How can an antibody grip a surface where oily and aromatic side chains sit among charged ones? Covering the first kind releases water favourably, while covering the second is costly unless a partner replaces that water. This is the problem posed by a largely helical site on a DUF1871 domain-containing protein from Brevibacillus.

Target sequence: MIYAKVKSIIDRWDPIGLVGIDPEHDHYRIEINEIIKLLQSNYSTPEELAKHVESIFIEYFDDEIYNRPFAECLDVARILFTIDCD

Starting antibody Fv: VH: QVQLVESGGGVVRPGRSLRLSCAASGFTFSSYRMNWVRQAPGKGLEWVAHISNRGDTIYYRDSVKGRFTISRDDSKNTLYLQMNSLRTEDTAVYYCARIAKKTLENPDAGHDFDVWGLGTTVTVSS VL: DIVMTQSPLSLSVTPGEPASISCRSSQSVLDTGIIPYVDWYLQKPGHSPQLLIYLDSNRFSGVPDRFSGSGSGTEYTLKISRVEAEDVGVYYCMQYLNDQYTFGQGTKLEIK

Here is the predicted structure of the unmutated complex.
């Protein structure tokens, strides 16, 4: 359902490289659940959603570990923005 | 070298206000989620408030909602707790606490209070 | 809200002997039915609390291997295999499921 859709997007992005090293572990379980909570909110633009997605990764990972450019996060947010939560 | 130091405690009458500060040093304050935890005299630990790294997600225990405000000023490396309409049951030592980051070894971690301040005492009495 | 109930609330242990402290939650504290969202903290006399065990069974950096945690669902246990004088203080379990933080009442450990 929504978890599987978000997991597919986040694992494909793999911003820390954890899935590439160990593809069988659910590396981003916490971040996926936080993103699902975000998707239940009304954001007006993918840019606004992207800022919150970036904040989630910064909250959980050291800045030496998560250092992806915002443009990547925005690309991911555009895909996430199309998910139908109904 | 990682350190949290609280200040601003004191003795006040019920209904008054106090503002607590927590000065952080030795780490990148702006990237960490933070909490306030309190301990009434002779009693156990009680969580009070939570603030996310960007300050956009905030939670309070029910008994302080509407009276207390958690905030942060990342330019000053300082966490705040504004306490209004103080009651005698708010009497406690107040600690600030840092929430740990995940490790690459344990992707389920990241909720633990890994650094605690020294505490500041708030006494609310008639 | 999830209530954490510790037992015993106090115990007195002869140095070198084991100690066991339990914590029961009013509902499961497993995230996704698998991951135990429980920590253990120690507050030594006159000091701030310190993290001992996170995610039920993981020792925090610098914590001696005589401390171990285990549990499932609603029951969690902290064990000290051989109590030392430096272990005195009050032990708290804490759950953090759904971004709500709840401490147990505390267990005071003393040396006999």
């Amino acid at each position: 359902m929504i978890y599987a859709k978000v997991k597919s997007i986040i694992d494909r992005w793999d911003p820390i490289g954890l899935v590439g090293i160990d593809p069988e572990h659910d590396h981003y379980r916490i971040e996926i659940n936080e993103i699902i909570k975000l998707l239940q909110s009304n954001y007006s633009t993918p840019e606004e959603l992207a800022k919150h997605v970036e904040s989630i990764f910064i909250e959980y990972f050291d800045d030496e570990i998560y250092n992806r450019p915002f443009a990547e996060c925005l690309d991911v947010a555009r895909i996430l923005f199309t998910i139908d939560c109904d | 070298q990682v350190q949290l130091v609280e200040s601003g405690g004191g003795v006040v009458r019920p209904g008054r206000s106090l503002r607590l500060s927590c000065a952080a040093s030795g780490f990148t304050f702006s990237s960490y989620r933070m909490n306030w935890v309190r301990q009434a005299p002779g009693k156990g630990l009680e969580w009070v408030a939570h603030i996310s790294n960007r300050g956009d997600t905030i939670y309070y225990r029910d008994s302080v909602k509407g009276r207390f405000t958690i905030s942060r000023d990342d330019s000053k490396n300082t966490l705040y707790l504004q306490m209004n309409s103080l009651r005698t049951e708010d009497t406690a030592v107040y600690y600030c606490a840092r929430i740990a980051k995940k490790t690459l070894e344990n992707p389920d971690a990241g909720h633990d209070f890994d650094v605690w301040g020294l505490g500041t005492t708030v006494t609310v009495s008639s | 809200d999830i209530v954490m109930t510790q037992s015993p609330l106090s115990l007195s242990v002869t140095p070198g002997e084991p100690a066991s402290i339990s914590c029961r939650s009013s509902q499961s504290v497993l995230d996704t039915g698998i991951i135990p969202y429980v920590d253990w903290y120690l507050q030594k006399p006159g000091h701030s609390p310190q993290l001992l065990i996170y995610l039920d069974s993981n020792r925090f950096s610098g914590v001696p291997d005589r401390f171990s945690g285990s549990g499932s669902g609603t029951e969690y246990t902290l064990k000290i295999s051989r109590v030392e004088a430096e272990d005195v203080g009050v032990y708290y379990c804490m759950q953090y499921l759904n971004d709500q933080y709840t401490f147990g009442q505390g267990t005071k450990l003393e040396i006999k």

Binder residues are marked HC (heavy chain) or LC (light chain), and unmarked residues are the target's. Numbering runs sequentially along each chain. Every structure here, like every gain, loss or tie, is computed rather than measured.

Does K to R at HC position 102 compromise recognition of the target? Yes, predicted recognition suffers. In CDR-H3, the lysine lies against Y60 and F61, forms a salt bridge with E31 and shares a backbone hydrogen bond with Y60. The mutant cannot be placed reliably, but since arginine is also positive, charge alone seems insufficient.

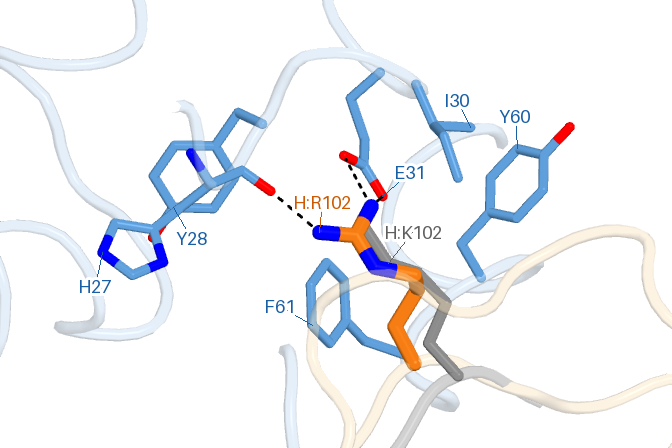
K to R at HC position 102, with the old side chain gray, the new one orange and target residues, including E31, Y60 and F61, blue. Throughout, dashed lines are the polar contacts of just the one model drawn; only those that persist from model to model count as bonds in the text.

How is the thermodynamic favourability of binding affected by D to S at HC position 56 with A to S at HC position 109? It is predicted to stay about level. HC S56, in CDR-H2, gives up a hydrogen bond to H52 but removes a negative charge near E59, effects that may cancel. HC position 109 only grazes the target either way. Neither substitution is kept.

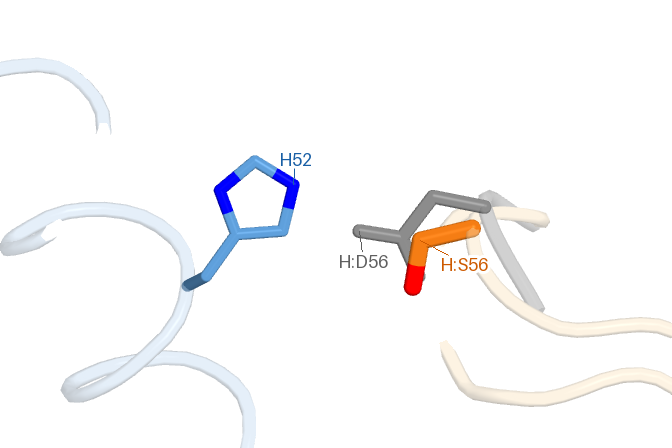
D to S at HC position 56, with target H52.

Is T to L at LC position 32 harmful or helpful? Harmful, the model suggests. This CDR-L1 threonine rests against R29. A larger, nonpolar leucine may suit that charged neighbour less well, though there is no dependable structure to confirm it.

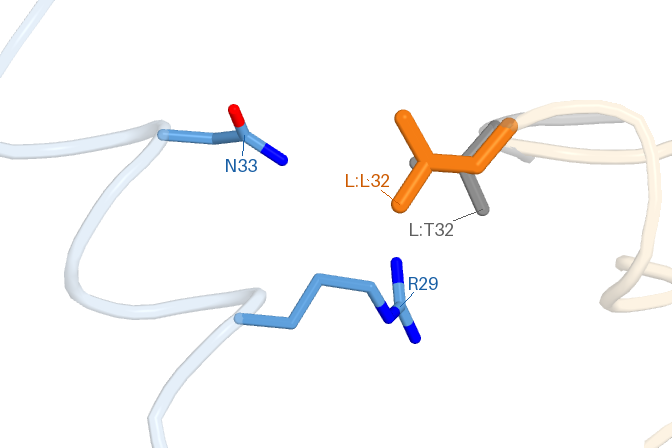
T to L at LC position 32, overlaid on the earlier pose, with target R29 and N33.

Is the mutant with G to L at HC position 110 and D to I at LC position 99 a poorer binder than the running best? Yes, it is predicted to be poorer. HC G110 brushes Y60, while LC D99 in CDR-L3 pairs with K37 despite the nearby E34. Crowding or the lost charge could be responsible, but the mutant's placement is uncertain.

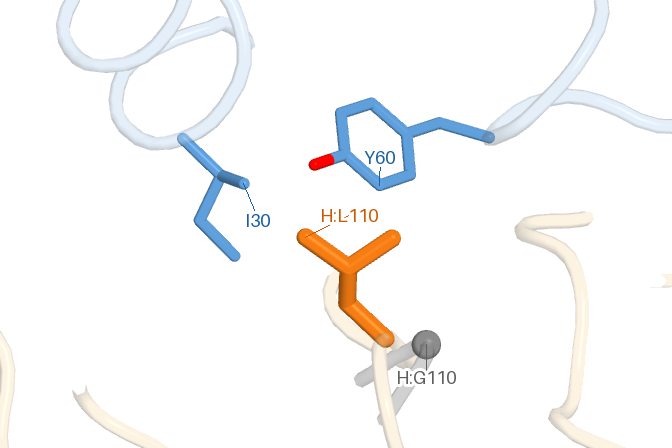
G to L at HC position 110, with target I30 and Y60.

Does P to M at HC position 107, with I to M at LC position 35, compromise recognition? No, predicted recognition improves, and this becomes the running best. The binder shifts, and where HC P107 met H25 and H27, the flexible methionine reaches the hydrophobic I16, L18, F61 and I65. LC M35 keeps isoleucine's contact with R29, adds Y3 and gains backbone hydrogen bonds to R29 and N33. Meanwhile, HC D108 trades its R29 salt bridge for a hydrogen bond to H25, and HC H111 gains one to Y60. Either substitution could be driving the gain.

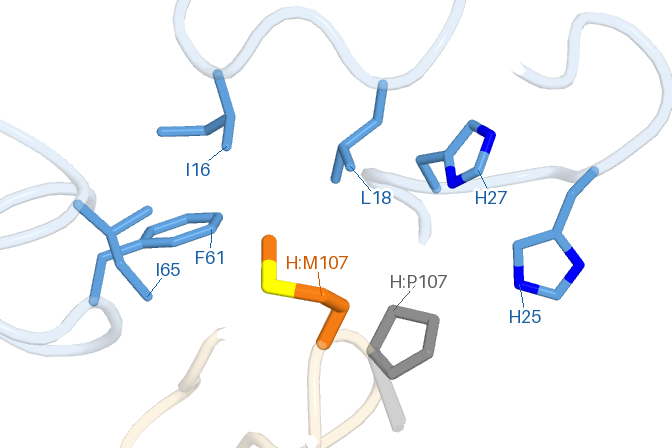
P to M at HC position 107, with target I16, L18, H25, H27, F61 and I65.

How does the favourability of binding respond to K to E at HC position 102 with I to T at LC position 34? It goes down in the model. HC E102 puts a negative charge beside E31, turning an attraction into a likely repulsion. LC T34 still meets N33 and I36, so the charge reversal is the more obvious suspect, although it is not tested alone.

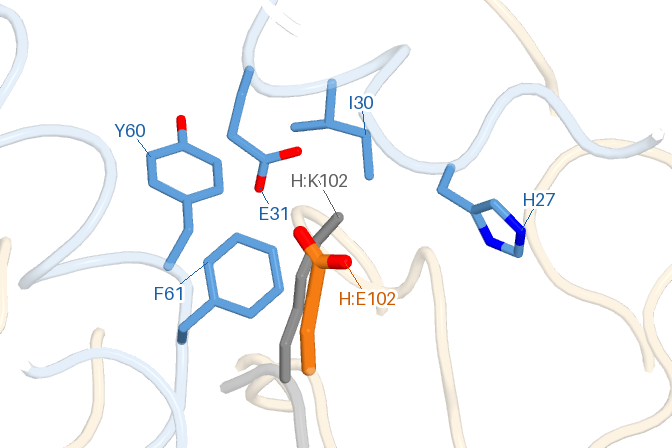
K to E at HC position 102, with target E31, Y60 and F61.

Is S to G at HC position 52, with K to L at HC position 102, harmful or helpful? Very harmful, by prediction. HC S52 only skims E59, whereas HC K102 makes a salt bridge that leucine cannot. Glycine might also loosen CDR-H2, and no trustworthy complex emerges to distinguish these possibilities.

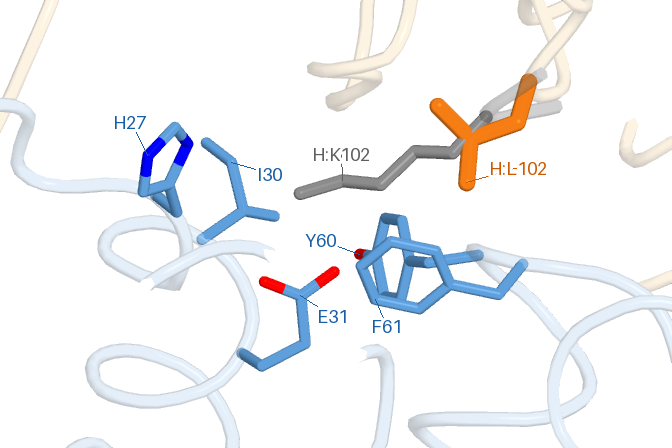
K to L at HC position 102, with target E31, Y60 and F61.

Is the mutant with G to E at LC position 33 a poorer binder than the running best? No, it is computed to be roughly equivalent and is not kept. The glycine sits at the fringe of I2, Y3 and I36. Glutamate makes firmer contact with I2, but with no evident benefit here.

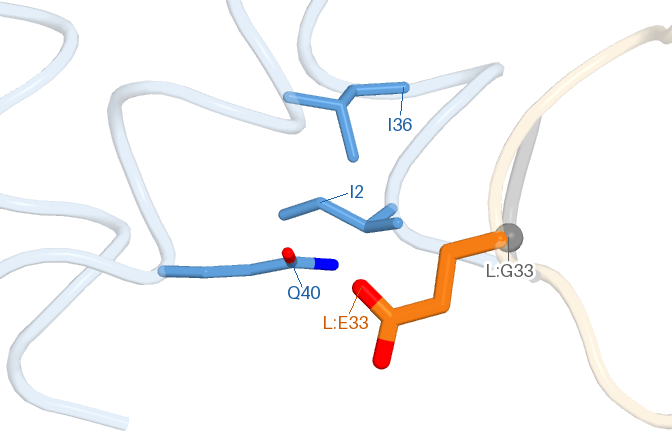
G to E at LC position 33, with target I2, I36 and Q40.

Does L to E at LC position 30 compromise recognition? No, modelled recognition improves, and the substitution is carried forward. Neither residue makes lasting contact with the target from this CDR-L1 position. HC K101 newly leans on D62, but the contacts do not readily explain the gain.

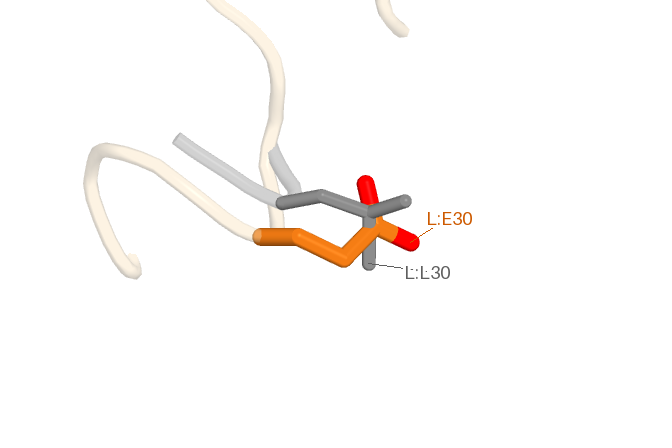
L to E at LC position 30, with no target residue near enough to draw.

What happens to the favourability of binding with G to I at LC position 33 and M to Q at LC position 35? It is predicted to fall. LC I33 remains as peripheral as the glycine. LC Q35 loses the contact with Y3 and the backbone hydrogen bond to R29. A polar amide may suit the aromatic ring less well than methionine does, though both substitutions could contribute.

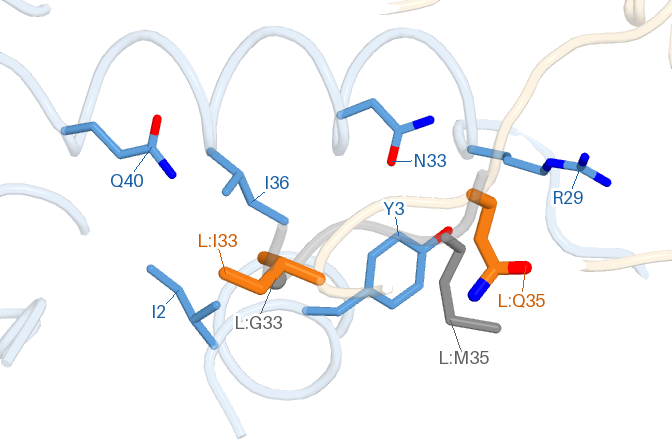
M to Q at LC position 35 and G to I at LC position 33, with target I2, Y3, R29, N33 and I36.

Is D to N at HC position 108, with G to P at LC position 33, harmful or helpful? Strongly harmful, according to the model. HC N108 lets go of H25 and merely brushes I30. LC P33 settles against I2 and I36, but LC M35 loses its backbone bond to R29 and LC L55 leaves I30. The lost acid, a proline-stiffened CDR-L1, or both may be to blame.

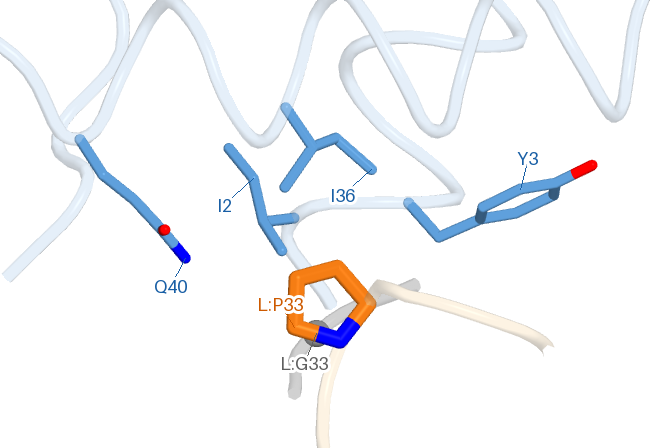
G to P at LC position 33, with target I2, Y3, I36 and Q40.

Is the mutant with K to D at HC position 102 and Y to R at LC position 96 a poorer binder than the running best? Yes, it is predicted to be much poorer. HC K102 pairs with E31, and LC Y96 hydrogen-bonds to K37. Each replacement could bring like charges together, though the resulting arrangement cannot be modelled with confidence.

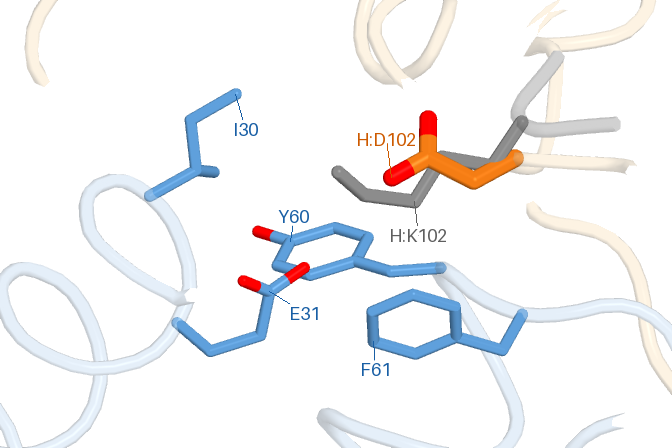
K to D at HC position 102, with target I30, E31, Y60 and F61.

Does K to P at HC position 102 compromise recognition? Yes, predicted recognition weakens. Proline still lies against Y60 and F61, but the E31 salt bridge disappears, as does the contact of HC K101 with D62. Covering the aromatic rings therefore appears to be only part of lysine's job.

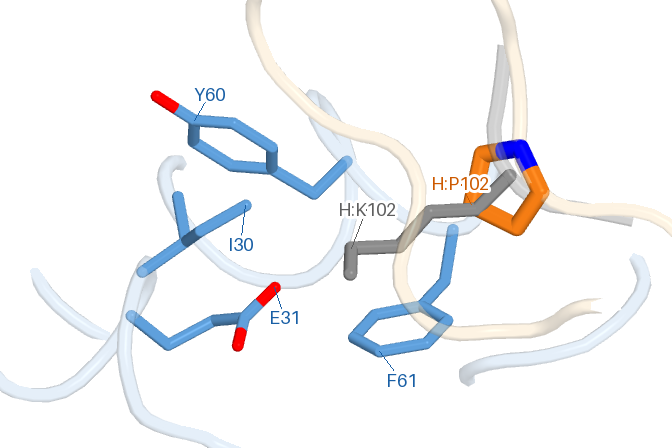
K to P at HC position 102, with target I30, E31, Y60 and F61.

How is the favourability of binding affected by M to P at HC position 107 with G to E at LC position 33? It is predicted to rise sharply, and both substitutions are kept. The restored proline holds L18 while giving up methionine's contacts with F61 and I65, and LC E33 rests on I2. K37 switches its salt bridge from LC D99 to LC D31 and gains a hydrogen bond with LC N98. Proline may steady CDR-H3, but the glutamate's earlier neutral result comes from a different background, so the credit cannot be cleanly divided.

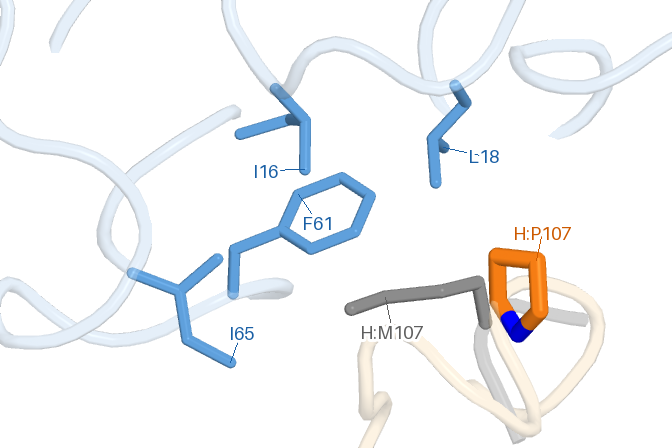
M to P at HC position 107, with target I16, L18, F61 and I65.

Is I to E at LC position 34, with D to Y at LC position 56, harmful or helpful? Severely harmful, by computation. LC I34 fits against N33 and I36, whereas glutamate only grazes R29. In CDR-L2, tyrosine forfeits the salt bridge from LC D56 to R29 and finds no stable partner. The binder shifts, also losing the contact of HC P107 with L18 and the hydrogen bond of HC H111 to Y60.

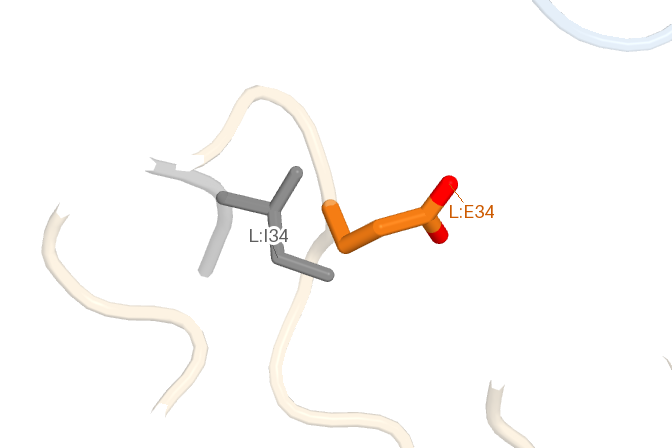
I to E at LC position 34, with the old binder overlaid on the new pose and no target residue near enough to draw.

Is the mutant with H to L at HC position 111 and M to E at LC position 35 a poorer binder than the running best? Yes, it is expected to be poorer. HC L111 contacts I30 and Y60 but cannot make histidine's hydrogen bond to Y60. LC E35 preserves methionine's contacts, though a charge beside Y3 may be costly to desolvate. K37 also loses its bonds to LC D31 and LC N98, so several causes remain possible.

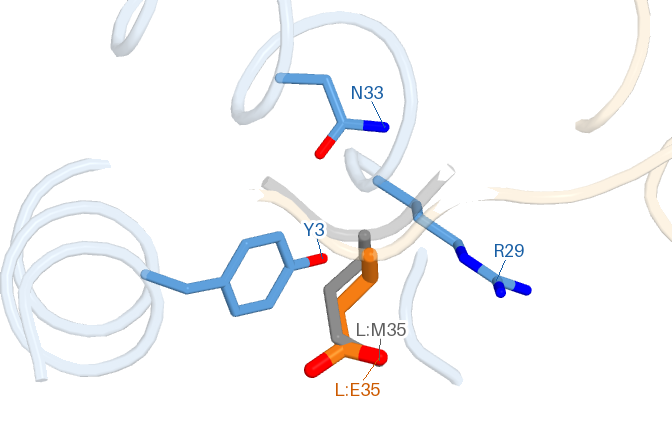
M to E at LC position 35, with target Y3, R29 and N33.

The best design overall carries L to E at LC position 30, G to E at LC position 33 and I to M at LC position 35, with its heavy chain back at the starting sequence. It is predicted to bind far better than the start, through a confidently modelled interface.

Its sequence: VH: QVQLVESGGGVVRPGRSLRLSCAASGFTFSSYRMNWVRQAPGKGLEWVAHISNRGDTIYYRDSVKGRFTISRDDSKNTLYLQMNSLRTEDTAVYYCARIAKKTLENPDAGHDFDVWGLGTTVTVSS VL: DIVMTQSPLSLSVTPGEPASISCRSSQSVEDTEIMPYVDWYLQKPGHSPQLLIYLDSNRFSGVPDRFSGSGSGTEYTLKISRVEAEDVGVYYCMQYLNDQYTFGQGTKLEIK

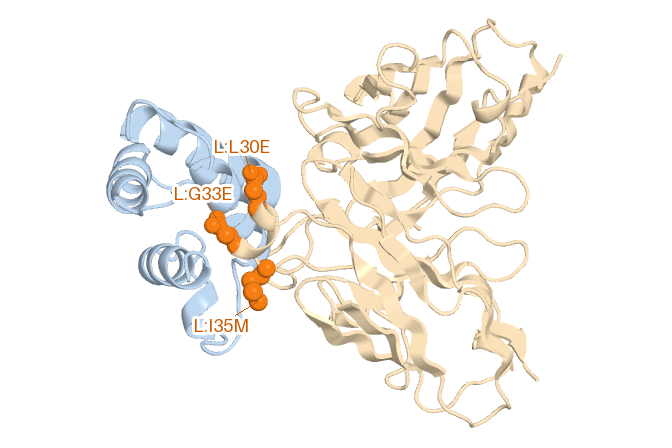
The whole final complex, with the target pale blue, the binder pale orange and side chains that differ from the start as orange spheres.

What does this target want from a binder? On the heavy chain, the predictions favour lysine at HC position 102, spanning Y60 and F61 while pairing with E31. Every mutant that replaces it fares worse, even with arginine. Around it, the preferred design has HC R33 paired with E59, a compact HC P107 on L18, and hydrogen bonds from HC D108 to H25 and from HC H111 to Y60.

On the light chain, they favour nonpolar side chains against nonpolar partners: LC I34 on I36, LC M35 on Y3, and LC Y37 and LC L55 on I30. Acids meet the target's bases, LC D31 with K37 and LC D56 with R29, while glutamates suit LC positions 30 and 33. Many of these preferences rest on paired substitutions or on contacts alone. With that caution, the predictions favour avoiding like charges beside E31 or K37, leucine at LC position 32, and the exchange of a salt bridge or hydrogen bond for hydrophobic bulk.